# Substitutions in a nanobody against RNA pyrophosphohydrolase

A glutamate on a target helix stood out at this site, with a nanobody arginine paired to its charge and a leucine resting against it. The target was RNA pyrophosphohydrolase from unclassified Candidatus Pelagibacterales, possibly one domain of the full protein. All structures and binding effects here were predicted by computation, with nothing measured experimentally.

Target sequence: MLKEKYRRGVGMMIINKNQEIFIGQRFEKDKSAWQMPQGGIDKGEKTVDAVKREMHEETGIKKNFEILYETKTWHYYKLPVNLQKKLWGGKFVGQKQKWFLIHFKGKDGEINIKTKKPEFKKWKWTSSKKMMELIVPFKKKLYSDVVSEMAEELNNNN

Starting nanobody: QVQLVESGGGLVQAGGSLRLSCAASGIKDPPFLMAWYRQDPGKQRALVARITIGGSTNYDDSVKGRFTISRDNAKNTVHLQMNSLKPEDTAVYYCNAVVGLFSAAYWGQGTQVTVSS

Backbone model:
Amino acid sequence: MLKEKYRRGVGMMIINKNQEIFIGQRFEKDKSAWQMPQGGIDKGEKTVDAVKREMHEETGIKKNFEILYETKTWHYYKLPVNLQKKLWGGKFVGQKQKWFLIHFKGKDGEINIKTKKPEFKKWKWTSSKKMMELIVPFKKKLYSDVVSEMAEELNNNN
Amino acid sequence: QVQLVESGGGLVQAGGSLRLSCAASGIKDPPFLMAWYRQDPGKQRALVARITIGGSTNYDDSVKGRFTISRDNAKNTVHLQMNSLKPEDTAVYYCNAVVGLFSAAYWGQGTQVTVSS
Repeated sequence: MLKEKYRRGVGMMIINKNQEIFIGQRFEKDKSAWQMPQGGIDKGEKTVDAVKREMHEETGIKKNFEILYETKTWHYYKLPVNLQKKLWGGKFVGQKQKWFLIHFKGKDGEINIKTKKPEFKKWKWTSSKKMMELIVPFKKKLYSDVVSEMAEELNNNN
Repeated sequence: QVQLVESGGGLVQAGGSLRLSCAASGIKDPPFLMAWYRQDPGKQRALVARITIGGSTNYDDSVKGRFTISRDNAKNTVHLQMNSLKPEDTAVYYCNAVVGLFSAAYWGQGTQVTVSS
């Protein structure tokens, strides 16, 4: 039997001084396509370098930030079967991701989602509650596990 | 405002079962994380089991297969079903909740579980 393959990636929970979370709305036909920024890890790339690259590519942020935490384990999610066939040449059943907690210390004007290959058509700062209401169903478990690990880290460190 | 109230503790013979419950009041939304800890006399509180808002669970090795954590997000309750109890499970059991990403963790006052041989 063939082993299930997961695409290696990173995700980022970017928070501001008001402890709000960055989410972007993807270009697609479904109006409810909000998510936190994420992207793949290039061959030979360290997770921390991948997350900085993806943050810049998707949000324009390249300075005025501090990485507070990288999740200790990989977080897995499976794609719906129809998406598995369509994405990444059909090679992967889903993704495995390291997630980063990032404090953005800059001003909103430094954020630019109108990049060369934009991922998002809109962005906003939101609460964790509203984020969980807005995301697609198949990412809800992933996000709840990620948010729980981040919340635990924040409470254990004060 | 936020209060966690444990119930279901007591005296039980080894091999028996108990079901602990914890109700959270003073909150609007289900906590992101709920957990049970236990404390032996003279020791620090130790994690027994935890459950995320999405239902993912984690257990201390000493209780795997015997204890089951569950939650009811509509009622803001968490439960610990304790089966095949042993005398070493004797402890005060505490409910713990992390209500939001940036809020403080909350603790109950504890419920005594005593397992007699």

Numbering runs sequentially along each chain, without an antibody scheme. The glutamate was target E152, and its partners were binder R50 and L33. All three binding loops met the target: CDR1 reached K129 and V147, CDR2 lay along K141 to S148, and CDR3 covered a largely nonpolar patch around M13, I21 and L154. Each variant was built on, and compared with, the best design so far, called the parent.

## V98->Q

Binder V98, in CDR3, only grazed target A151 and N155. Replacing it with glutamine made predicted binding weaker, and the starting design remained the parent. No reliable pose emerged, so new contacts could not be assigned. A flexible, polar amide may have been a poor match for the methyl group of A151.

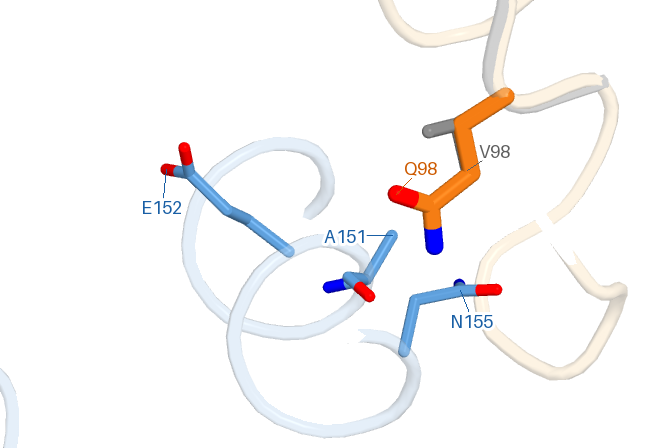
V98->Q near target A151, E152 and N155, with the variant overlaid on the parent's pose (old side chain gray, new one orange, target residues blue). Here and below, any dashes link polar atoms that lie close in one sampled model; a bond that most other predictions lack is treated as absent in the text.

## V98->F

The same valine, at the fringe of target A151 and N155, was exchanged for phenylalanine. Computed binding went down, and the substitution was dropped. The pose was again uncertain. Nonpolar character alone was apparently insufficient, perhaps because a rigid ring was too bulky here.

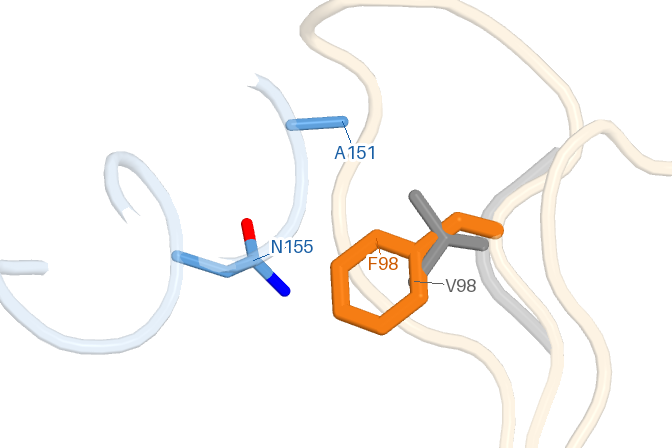
V98->F beside target A151 and N155.

## G54->A, L101->V and S103->T

In CDR2, binder G54 skimmed target S144. In CDR3, L101 nestled against target M13, I21, M150, A151 and L154, while the backbone of S103 hydrogen-bonded to N155. The three substitutions together were predicted to diminish binding and were not kept. The model could not place this nanobody with confidence. Shortening L101 might have left its pocket underfilled, but the individual effects could not be separated.

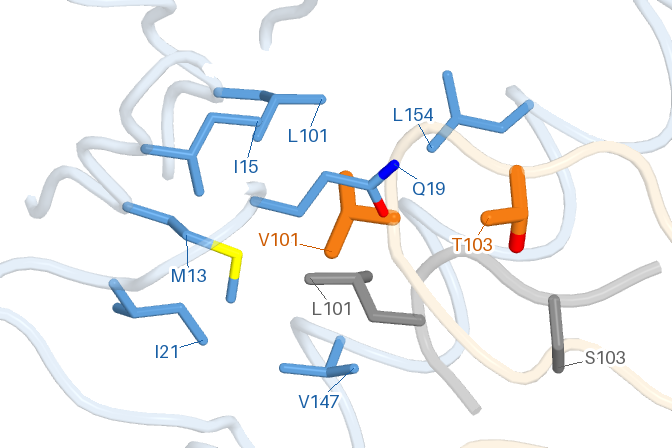
L101->V and S103->T, with target residues including M13, I21, V147 and L154.

## F32->N, S56->N and S103->T

Binder F32, in CDR1, lay against target S128 and V147 and made a backbone hydrogen bond to S148. Binder S56, in CDR2, hydrogen-bonded to target K141 and D145, and S103 to N155. Predicted binding was weaker with all three replaced, so the parent stood. There was no trustworthy pose to inspect. Losing the aromatic surface of F32 was one plausible cause among several.

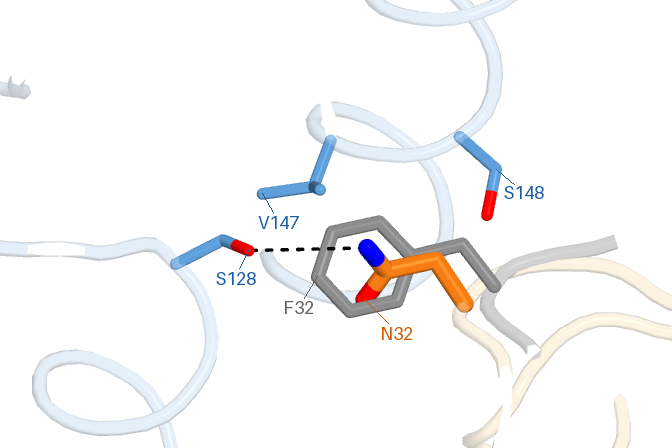
F32->N near target S128, V147 and S148.

## V98->I

Isoleucine added one carbon to binder V98, which had been just within reach of target A151 and N155. Predicted binding was much stronger, and this variant became the parent. I98 packed against target A151, E152 and N155. It probably closed a small gap while keeping valine's branched, nonpolar shape, which neither glutamine nor phenylalanine offered.

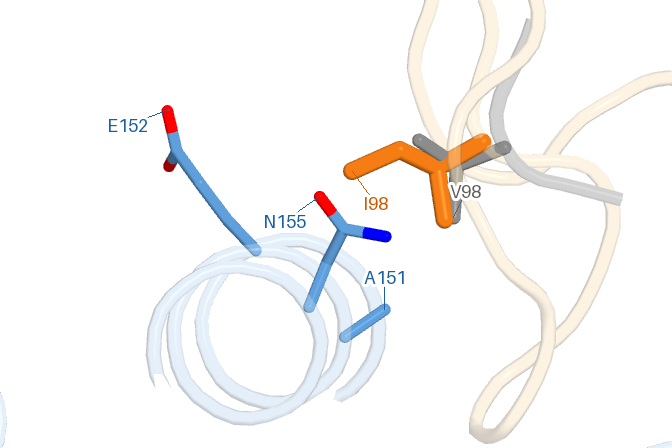
V98->I with target A151, E152 and N155.

## S56->T

Binder S56, hydrogen-bonded to target K141 and D145, gained a methyl group as threonine. Computed binding was essentially unchanged, and the parent was retained. T56 kept both bonds and added packing against D145, while binder R50 settled against target E152. The shared hydroxyl likely made the two residues nearly interchangeable.

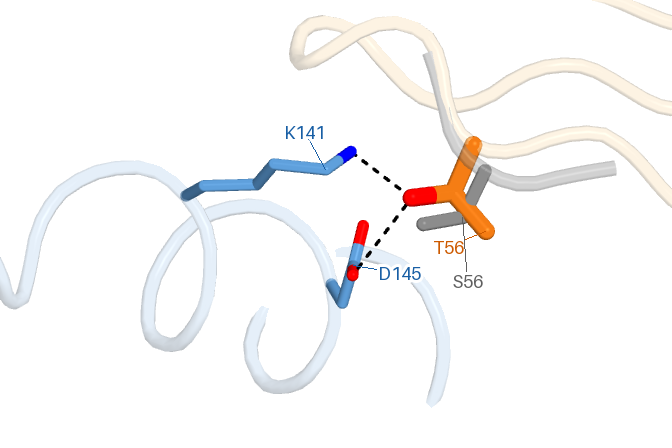
S56->T with target K141 and D145.

## A104->S

Serine replaced binder A104, a CDR3 residue in marginal contact with target N155. Predicted binding stayed about level, and the substitution was set aside. S104 was just as peripheral, although binder R50 again packed against target E152. The added hydroxyl seemed to find no partner on the target.

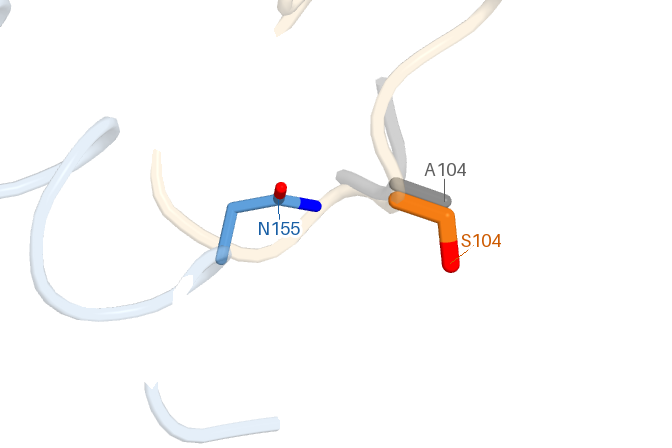
A104->S near target N155.

## I53->L

Binder I53, in CDR2, rested on target S144 and was changed to its isomer, leucine. This was predicted to boost binding, and the variant became the parent. L53 kept the S144 contact and gained a backbone hydrogen bond to target S148, while binder F32 reached target A151. Moving the side-chain branch away from the backbone may have let the loop sit more snugly.

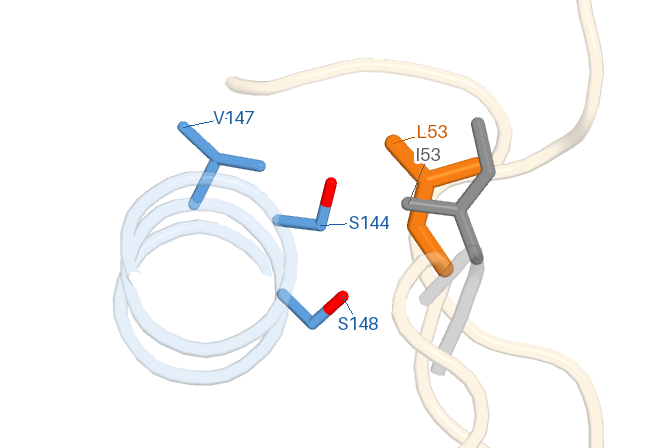
I53->L with target S144, V147 and S148.

## G54->H

Histidine was placed at binder G54, which lightly brushed target K141, S144 and D145. Computed binding went down, leaving the parent in place. H54 packed against K141 and S144 and hydrogen-bonded to S144 through both backbone and side chain. However, binder L53 lost its contacts with target S144 and S148, and F32 lost A151. The new interactions apparently did not repay the disturbance to their neighbors.

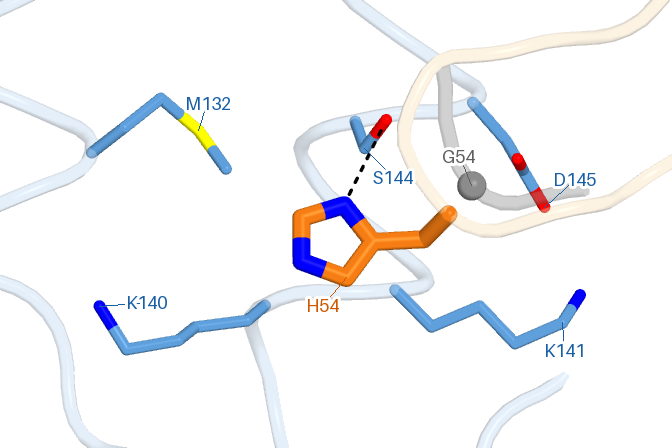
G54->H among target M132, K140, K141, S144 and D145.

## L33->E

Binder L33, in CDR1, leaned on target E152. With glutamate in its place, predicted binding was far weaker, and the variant was discarded. E33 hydrogen-bonded to target S148 but brought its negative charge close to that of E152, making repulsion the likely cause. Binder F32, L53 and I98 also lost contacts with target A151, S148 and N155, respectively.

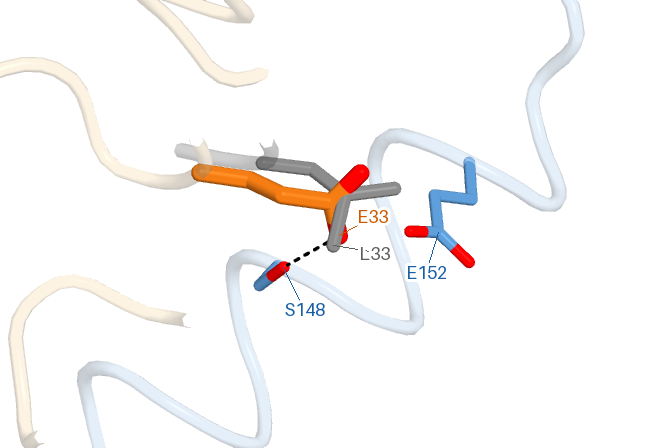
L33->E with target S148 and E152.

## G54->F, S56->T and A104->P

Binder G54 lay at the edge of target K141, S144 and D145, S56 hydrogen-bonded to K141 and D145, and A104 grazed N155. Computed binding went up with the three substitutions, and all were carried into a new parent.

F54 packed against target M132, K140 and K141. T56 kept its hydrogen bonds and pressed on D145, while P104 remained peripheral. Binder F32 exchanged target A151 for M132 and S144, L33 gained S148, and L53 lost its S144 and S148 contacts. Methionine and the carbon chains of lysines can cradle a nonpolar ring, which may explain why this variant fared differently from the histidine one. The gain could not be assigned to any single substitution, however.

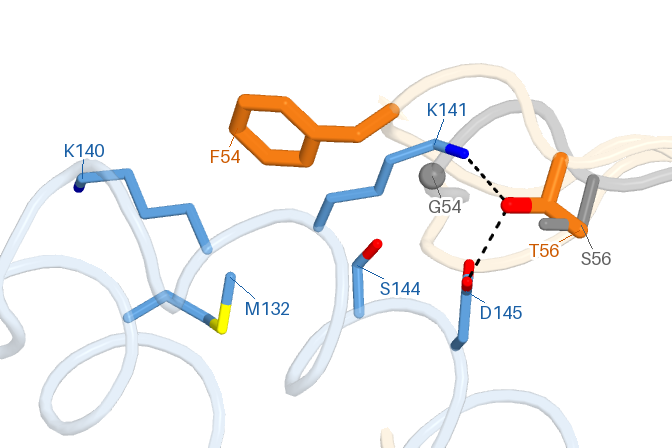
G54->F and S56->T with target M132, K140, K141, S144 and D145.

## T52->A

Binder T52, in CDR2, both packed against and hydrogen-bonded to target D145. Trimming it to alanine was predicted to diminish binding, so threonine stayed. A52 scarcely reached D145 or S148, and the target S144 contact passed from binder F32 to L53. Removing a close-fitting hydroxyl from beside the carboxylate probably accounted for the loss.

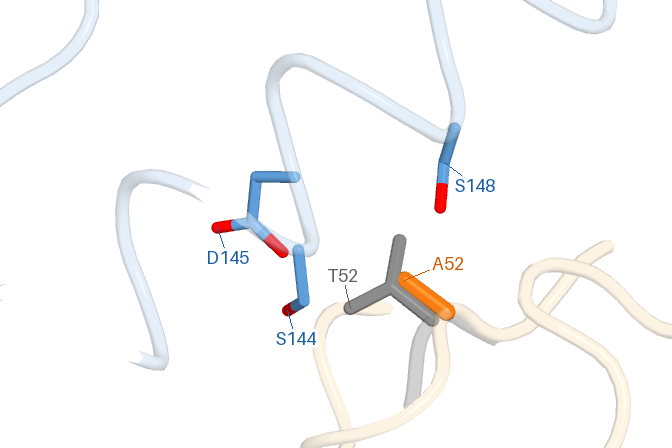
T52->A near target S144, D145 and S148.

## D29->Q, F32->L and L101->I

Binder D29, in CDR1, formed a salt bridge with target K129. Binder F32 spanned target S128, M132, S144 and V147, and L101 filled the pocket of M13, I21, V147, M150, A151 and L154. Computed binding fell sharply with these substitutions, and none was kept.

Q29 lost the salt bridge. L32 retained only V147 and the backbone bond to S148, and I101 no longer reached I21 or M150. Each change looked conservative, yet each thinned the interface, and their shares of the loss were unresolved.

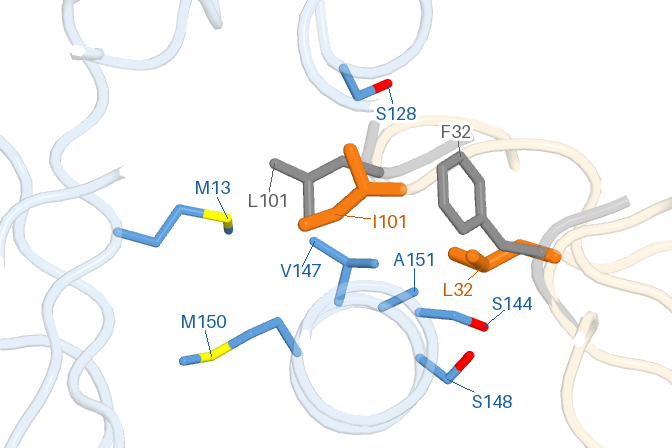
L101->I and F32->L, with target residues including M13, S128, V147 and M150.

## T52->H

Histidine replaced binder T52, the hydrogen-bonding and packing partner of target D145. Predicted binding was weaker, and the parent was unchanged. H52 preserved both interactions and added packing against target S148, so the contacts did not explain the result. Taken with alanine, it suggested that both threonine's compact shape and its hydroxyl mattered.

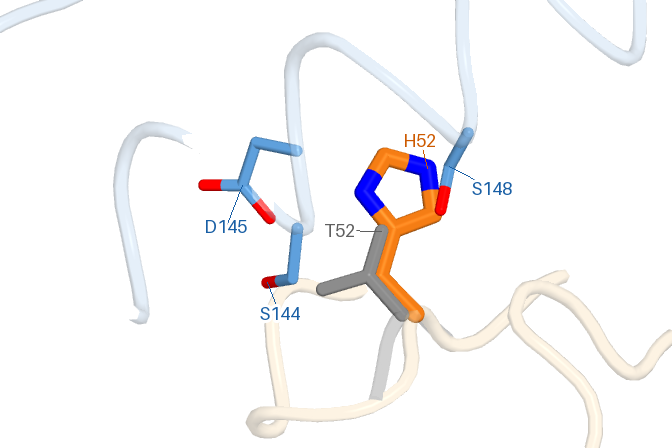
T52->H with target S144, D145 and S148.

## F54->T

Binder F54, lying across target M132, K140 and K141, was changed to threonine. This was predicted to diminish binding greatly, and phenylalanine was retained. T54 touched K141 and S144 and hydrogen-bonded to D145, but reached neither M132 nor K140. Binder F32 lost target M132 and S144, and L33 lost S148. As with histidine, polar bonds seemed a poor alternative to broad nonpolar coverage, and the ring may also have helped position CDR1.

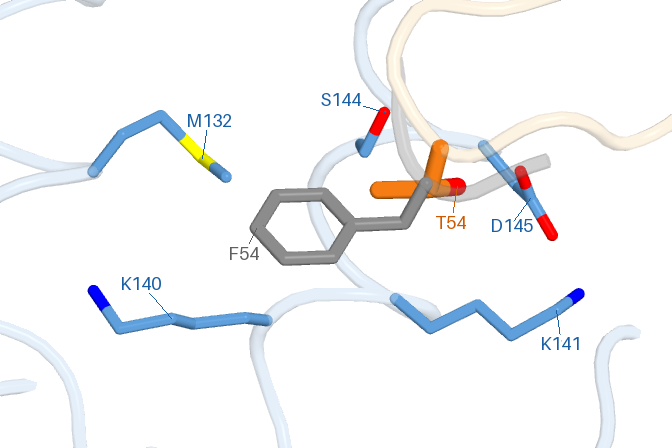
F54->T among target M132, K140, K141, S144 and D145.

## T56->L

Leucine took the place of binder T56, whose hydroxyl linked target K141 and D145. Computed binding went down steeply, and the substitution was dropped. L56 still packed against D145 but made neither hydrogen bond. Binder L33 and T52 also lost packing against target S148 and D145, respectively. Since serine and threonine had behaved alike, a small hydroxyl-bearing residue appeared to be what suited this charged pair.

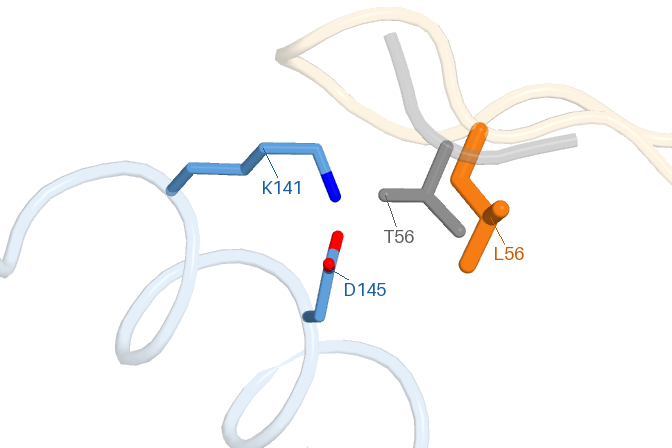
T56->L with target K141 and D145.

## L33->I, I98->P and L101->R

Binder L33 contacted target S148 and E152, I98 contacted A151 and E152, and L101 occupied the nonpolar pocket. Predicted binding was much weaker after these substitutions, and the parent stood.

The nanobody adopted a different pose, with I33 against target A151 and N155 and P98 against N155. R101 left the pocket, touching target L68, forming a salt bridge with E153 and hydrogen-bonding to Q19, E153 and L154. A charge was probably hard to bury in the pocket, though proline could also have reshaped CDR3.

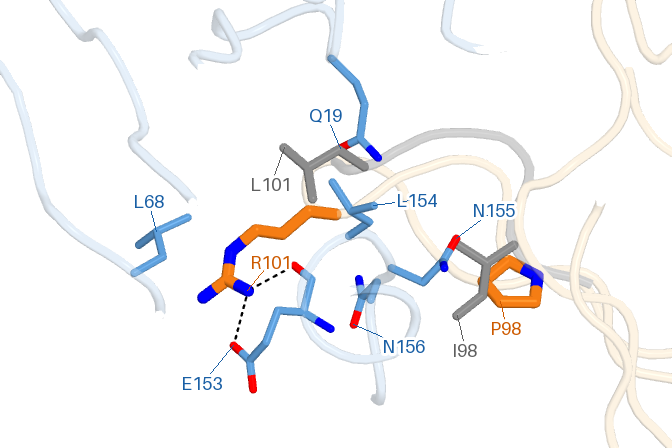
L101->R and I98->P near target Q19, L68, E153, L154 and N155, with the parent overlaid on the new pose.

## The resulting design

The best design carried I53->L, G54->F, S56->T, V98->I and A104->P. Its predicted binding was much stronger than that of the starting nanobody, and its interface was modelled with confidence.

Final nanobody: QVQLVESGGGLVQAGGSLRLSCAASGIKDPPFLMAWYRQDPGKQRALVARITLFGTTNYDDSVKGRFTISRDNAKNTVHLQMNSLKPEDTAVYYCNAIVGLFSPAYWGQGTQVTVSS

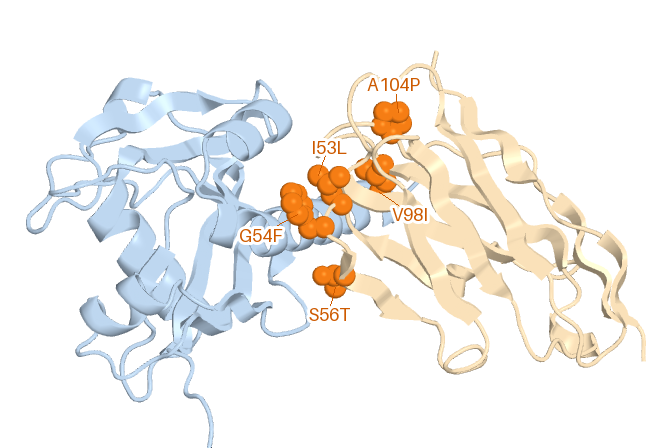
The whole final complex, with the target pale blue, the binder pale orange and side chains that differ from the start shown as orange spheres.

## What the predictions favored

The predictions favored well-fitted nonpolar side chains at binder positions 98 and 54: isoleucine against target A151 and E152, and phenylalanine across M132, K140 and K141. Leucine was preferred at binder 53, though its contacts did not persist. Target K141 and D145 called for small hydroxyl-bearing partners, with threonine at binder 52 and serine or threonine at 56. Beside target E152, the favored design kept an uncharged leucine at binder 33.

Binder L101 in the target's M13 pocket, F32 over V147 and D29 opposite K129 also appeared worth preserving, although they were changed only in combinations. The R50 salt bridge to target E152 and F102 packing against target I15, Q19 and L154 persisted untested, and the backbones of binder 103 and 105 held target N155. Binder 104 seemed tolerant.

The predictions disfavored a negative charge next to target E152, a ring or amide at binder 98, the polar residues tried at 54, and loss of the hydroxyl at 52 or 56. Extra hydrogen bonds did not improve computed binding when they came at the expense of neighboring packing.